User: My target is a bacterial PadR-family protein, transcription regulator PadR N-terminal domain-containing protein: MEDNSGHLKKFQKELSAGTVSLVLLAVLAQSRQPMYGYQIAKRLEEVGEGVLAGKQSALYPVLRNLEGAGLLASEVEPSISGPPRRYYRITKQGREVLRDWVDAWSATRDSVDAVLQGGV

My starting design is a 64-residue minibinder: SDDVEYDEGEAFFFIMTKISDNGQFDEIAKEDEFDEDAMAAFIAKYRAKYLREYKAILREIRAQ

How does it sit on the target?

Advisor: Its first helix supplies much of the interface. Binder F13 lies against target G37, Y38, A41, Q56, L59 and Y60, while binder E10 and D21 form salt bridges with target R85 and R86, respectively. From the second helix, binder E33 and F34 rest on target P61, and the third helix covers target G82 and P83. Every structure and binding effect described here is computed rather than measured.

User: For the first trial, does F12→L/E33→D compromise recognition of the target?

Advisor: No, predicted recognition is essentially unaffected. Leucine at binder position 12, in the first helix, touches target Q56 and S57 as phenylalanine does. The shorter binder D33 keeps the glutamate's salt bridge to target R64 but gives up target P61. Elsewhere, new polar contacts appear while binder F13 loses some packing. The starting design remains the running best.

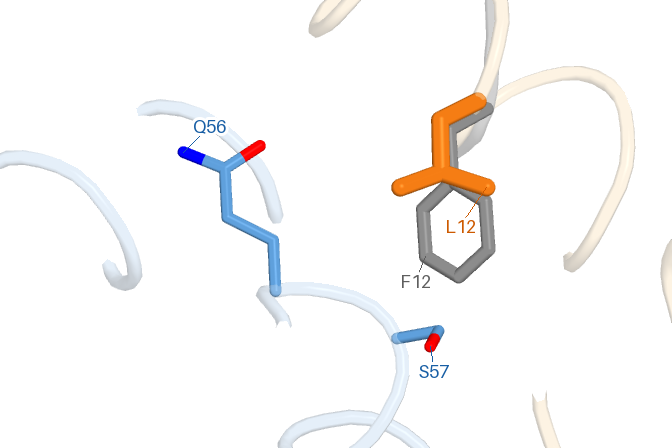
F12→L beside target Q56 and S57, with the old side chain gray, the new one orange and target residues blue. Dashes in these pictures mark polar contacts in a single prediction; a bond that most other predictions lack is treated as absent in the text.

User: Should I expect F12→N/E33→Y to leave binding intact, or change it?

Advisor: Expect a large change for the worse. The variant has no reliable predicted placement, so what becomes of the contacts with target Q56, S57, P61 and R64 is unknown. The pair trades a hydrophobic ring for a small polar group and removes a salt-bridging acid, but neither substitution can be blamed alone. Both are dropped.

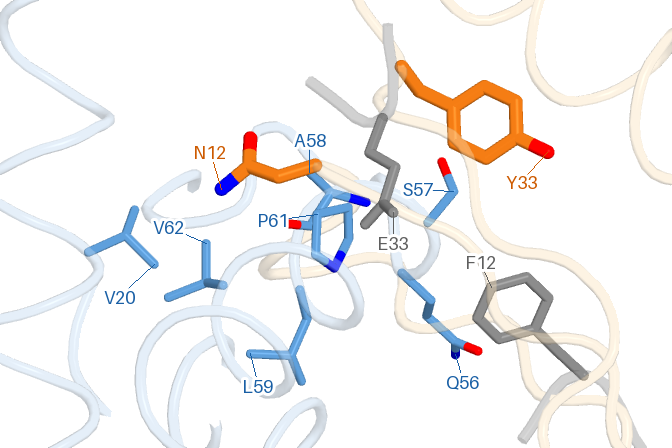
F12→N/E33→Y laid onto the earlier design's pose, near target V20, Q56, S57, A58, L59, P61 and V62.

User: Does E33→W confer improved recognition of the target?

Advisor: Yes, predicted recognition improves greatly. Binder W33 gives up the salt bridge to target R64, keeps target P61 and extends across V62 and N65. Binder S20 also gains a backbone hydrogen bond with target R64, and binder F34 meets target K13. The broad indole ring probably covers this partly nonpolar helical surface better than a charged side chain can. This variant becomes the running best.

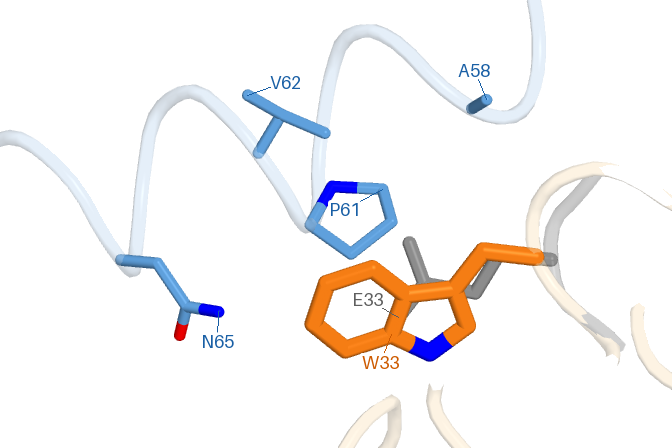
E33→W with the old binder laid onto the new pose, beside target A58, P61, V62 and N65.

User: What's the likely effect of W33→H?

Advisor: Likely a large loss in predicted binding. Histidine still touches target P61 but no longer reaches V62 or N65, and a new hydrogen bond from binder T17 to target Y60 does not make up the difference. The smaller, more polar ring seems to cover too little of the patch. The running best keeps W33.

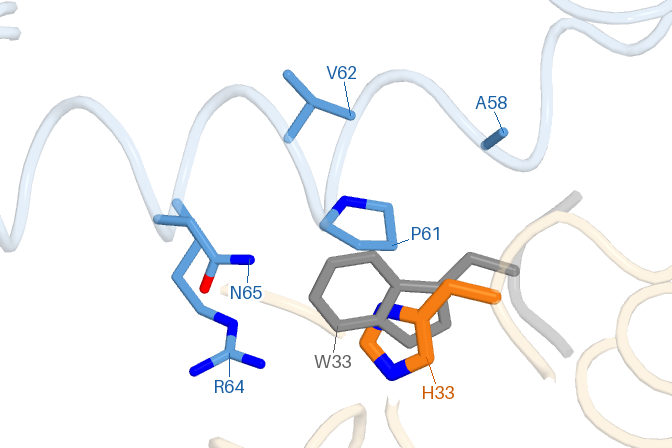
W33→H near target A58, P61, V62, R64 and N65.

User: Say we engineer F13→D/E31→D into the binder. Gain, loss, or no real change in binding?

Advisor: A large predicted gain. In the running best, binder F13 lies against target G37, Y38, A41 and Y60. Aspartate loses A41, adds target Y36, and hydrogen-bonds to target Y60 and the backbone of G37 and Y38. Those two residues begin a helix, where free backbone NH groups often welcome a carboxylate.

Binder position 31, in the second helix, goes from no lasting contact to grazing target K13. That makes D13 the more plausible cause, though the substitutions are not tested separately. Elsewhere, binder D7 gains a hydrogen bond to target Y38, and binder D35 loses a salt bridge to target K13. Both substitutions join W33 in the running best.

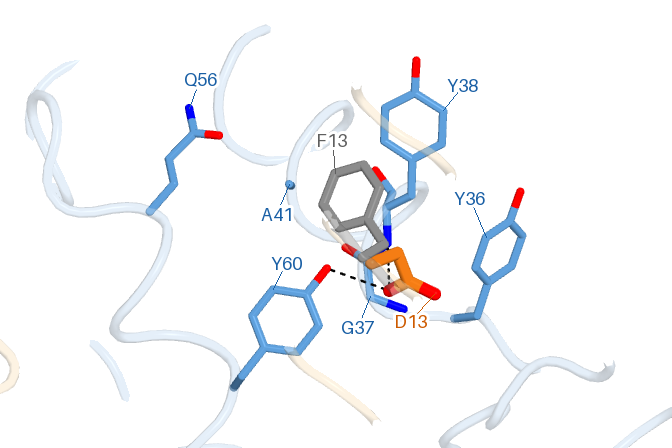
F13→D among target Y36, G37, Y38, A41, Q56 and Y60.

User: Does K30→E/E60→A compromise recognition?

Advisor: No, modelled recognition stays about the same. Binder position 30, in the second helix, only brushes target N65 with either charge. Binder position 60, in the third helix, has no stable target contact before or after. Both seem too peripheral to matter much, and neither substitution is kept.

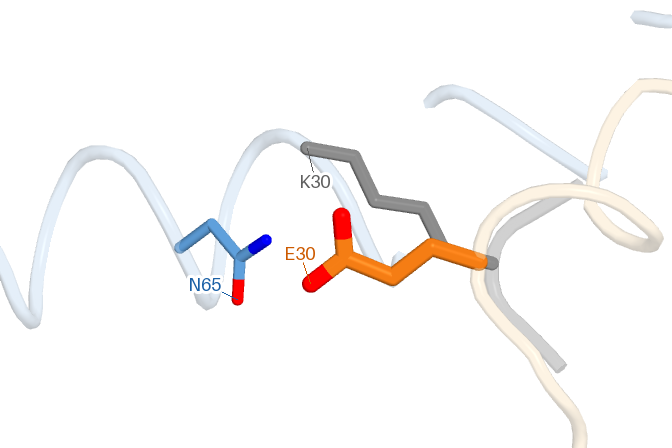
K30→E beside target N65.

User: Should I expect D35→S to leave binding intact, or change it?

Advisor: Expect it to leave binding intact. This binder loop position only skims target K13, whether as aspartate or serine, so its charge probably contributes little in this design. Binder F34 also loses its contact with that lysine at no evident cost. The running best retains D35.

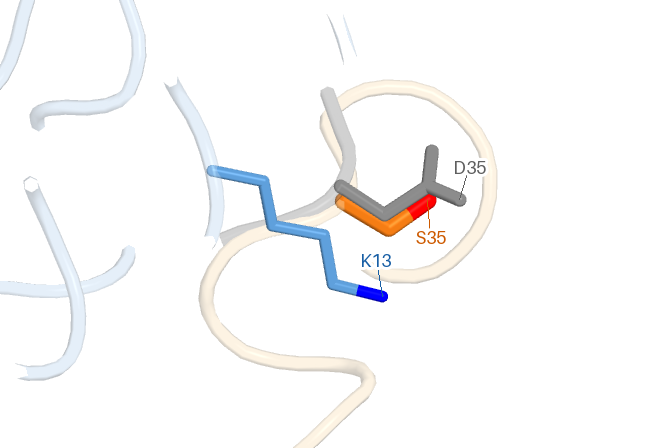
D35→S beside target K13.

User: Does F25→Y confer improved recognition?

Advisor: No, predicted recognition is about the same. Either ring reaches from a binder loop to lie against target Y60 and P61. Tyrosine's hydroxyl picks up no new partner, which may be why it adds nothing. F25 stays.

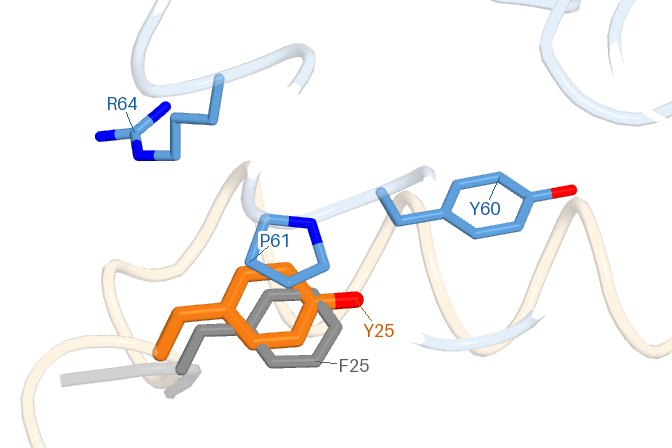
F25→Y near target Y60, P61 and R64.

User: What's the likely effect of F12→I/I43→K?

Advisor: Likely no real change in computed binding. In the running best, binder F12 only grazes target S57 and Y60, whereas isoleucine settles against target Q56. In the binder's third helix, K43 turns a glancing contact with target S57 into packing and a hydrogen bond. Further contacts appear with target Y38, Q56 and V62, and the contacts alone do not explain why these additions bring no benefit. The pair is not carried forward.

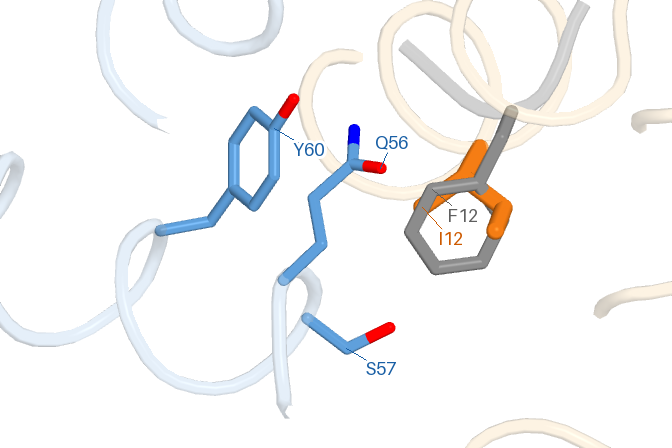
F12→I near target Q56, S57 and Y60.

User: Say we put G9→H into the binder. Gain, loss, or no real change?

Advisor: No real change is predicted. Binder G9, in the first helix, hardly reaches target Y38. Histidine rests against that ring, but the hydrogen bond from binder D7 to the same tyrosine disappears, so the two effects may cancel. The running best keeps G9.

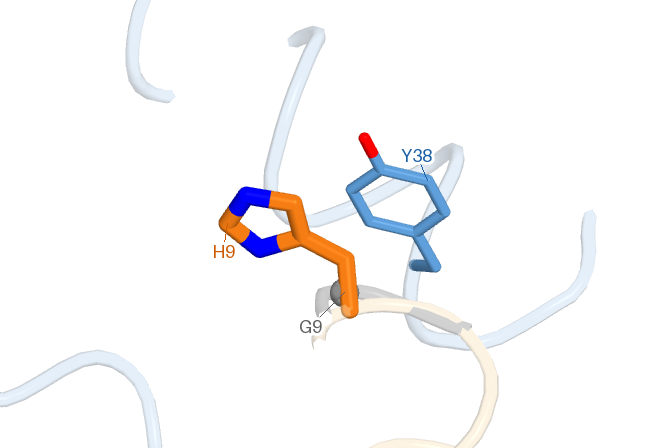
G9→H beside target Y38.

User: Does E36→D compromise recognition of the target?

Advisor: No, recognition is predicted to hold. Binder E36, in the third helix, lies along target loop residues G54 and K55. Aspartate exchanges that packing for a salt bridge with K55, while binder F34 loses touch with target K13. Surface salt bridges compete with water and often add little, which could apply here. E36 stays.

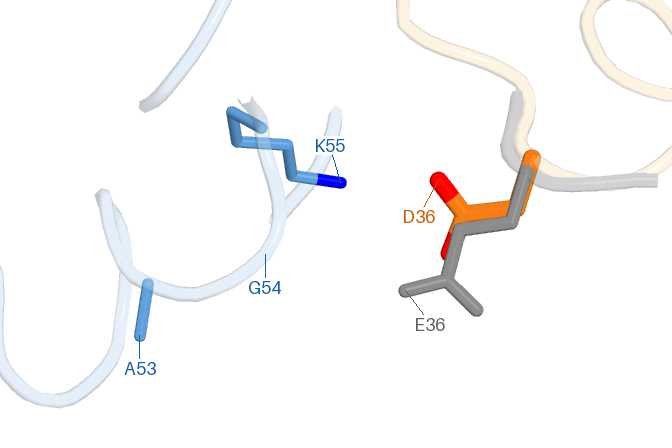
E36→D near target A53, G54 and K55.

User: Should I expect L58→I to leave binding intact, or change it?

Advisor: Binding is expected to stay intact. From the binder's third helix, both side chains make only faint contact with target S81, G82 and P83. Moving a branch point at this fringe apparently alters little, and the running best is unchanged.

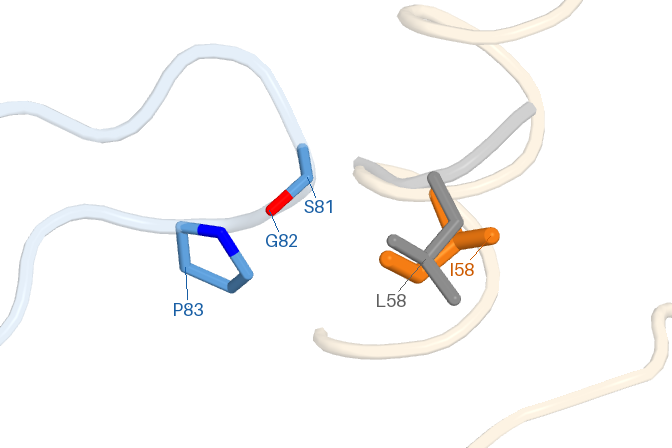
L58→I near target S81, G82 and P83.

User: Does Y54→F confer improved recognition?

Advisor: No, computed recognition is essentially unaffected. Binder position 54, also in the third helix, sits against target P83 with or without the hydroxyl. Aromatic faces pair well with proline, so the ring is probably the useful part. The contact between binder F34 and target K13 lapses here too. Y54 is retained.

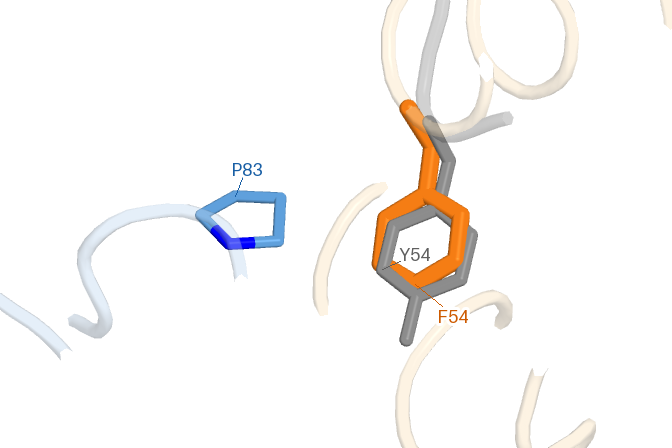
Y54→F beside target P83.

User: What's the likely effect of F25→L?

Advisor: Likely no real change in predicted binding. Leucine keeps target P61 and trades target Y60 for R64. Binder M16 loses its contact with target S57, while binder D7 gains packing against target Y38. Together with the tyrosine result, this suggests that a sizeable hydrophobic group serves at this loop position, aromatic or not. The running best keeps F25.

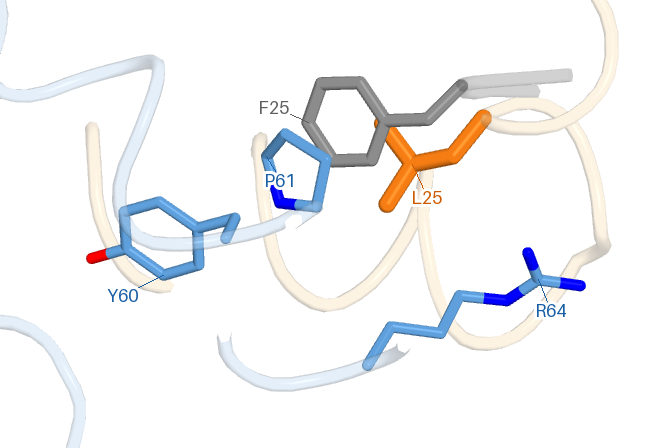
F25→L near target Y60, P61 and R64.

User: Say we introduce G9→D. Gain, loss, or no real change?

Advisor: No real change in modelled binding. Like histidine, aspartate makes fuller contact with target Y38 than glycine does, and binder D7 again loses its hydrogen bond to that residue. The substitution is not kept.

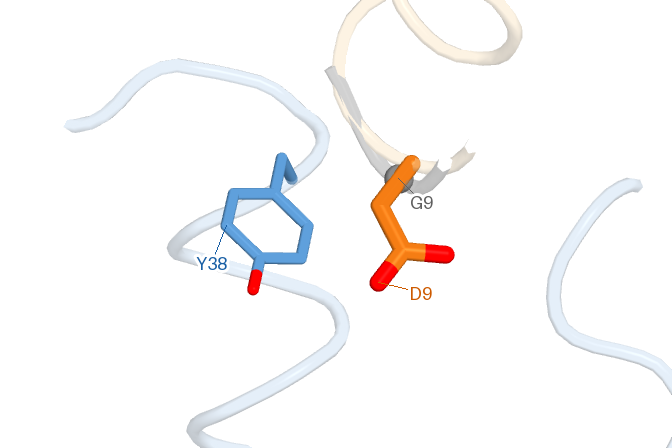
G9→D beside target Y38.

User: Does G9→F compromise recognition?

Advisor: No, predicted recognition is much the same. Phenylalanine leans on target Y38, which glycine scarcely reaches, and the hydrogen bond from binder D7 is lost once more. Polar, acidic and hydrophobic side chains all make this exchange, suggesting that a side chain here replaces one contact with another. G9 stays.

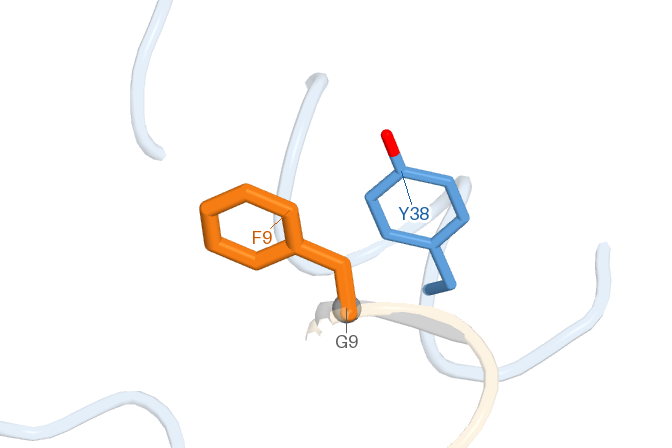
G9→F beside target Y38.

User: Which design is best overall?

Advisor: The one carrying F13→D/E31→D/E33→W: SDDVEYDEGEAFDFIMTKISDNGQFDEIAKDDWFDEDAMAAFIAKYRAKYLREYKAILREIRAQ

It is predicted to bind far better than the start, and its interface is modelled with confidence.

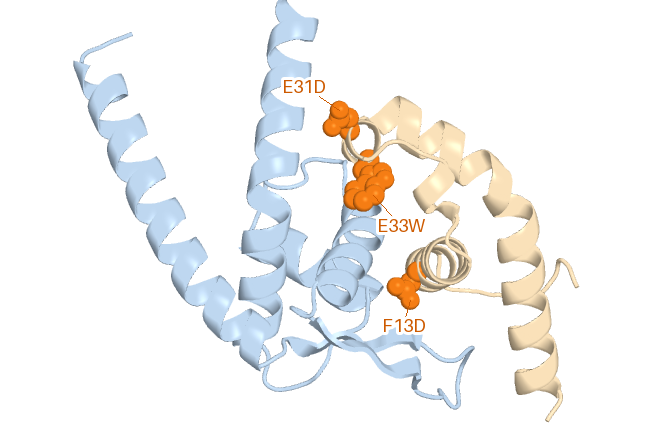
The whole final complex, with the target pale blue, the binder pale orange and the side chains that differ from the start as orange spheres.

User: What does this target want from a binder?

Advisor: The predictions favor two different anchors. One is tryptophan at binder position 33, spanning target P61, V62 and N65. The other appears to be aspartate at binder position 13, hydrogen-bonded to target Y60 and the backbone of G37 and Y38, although its benefit is seen only alongside E31→D.

Around these, the favored design has hydrophobic support. Binder M16, F25 and M39 cover the target helix bearing S57, Y60 and P61, and binder F34 nestles among target K13, S16, A17, V20 and A58. Binder F14, Y54 and I57 gather around target P83. The acidic binder residues E10 and D21 pair with target R85 and R86. Of these supporting positions, only 25 and 54 are varied: the first accepts tyrosine or leucine, and the second phenylalanine.

The predictions argue against shrinking W33 to histidine and against combining F12→N with E33→Y. They show little reward for adding a side chain at binder position 9 or for the substitutions tried around the rim, even where new contacts form.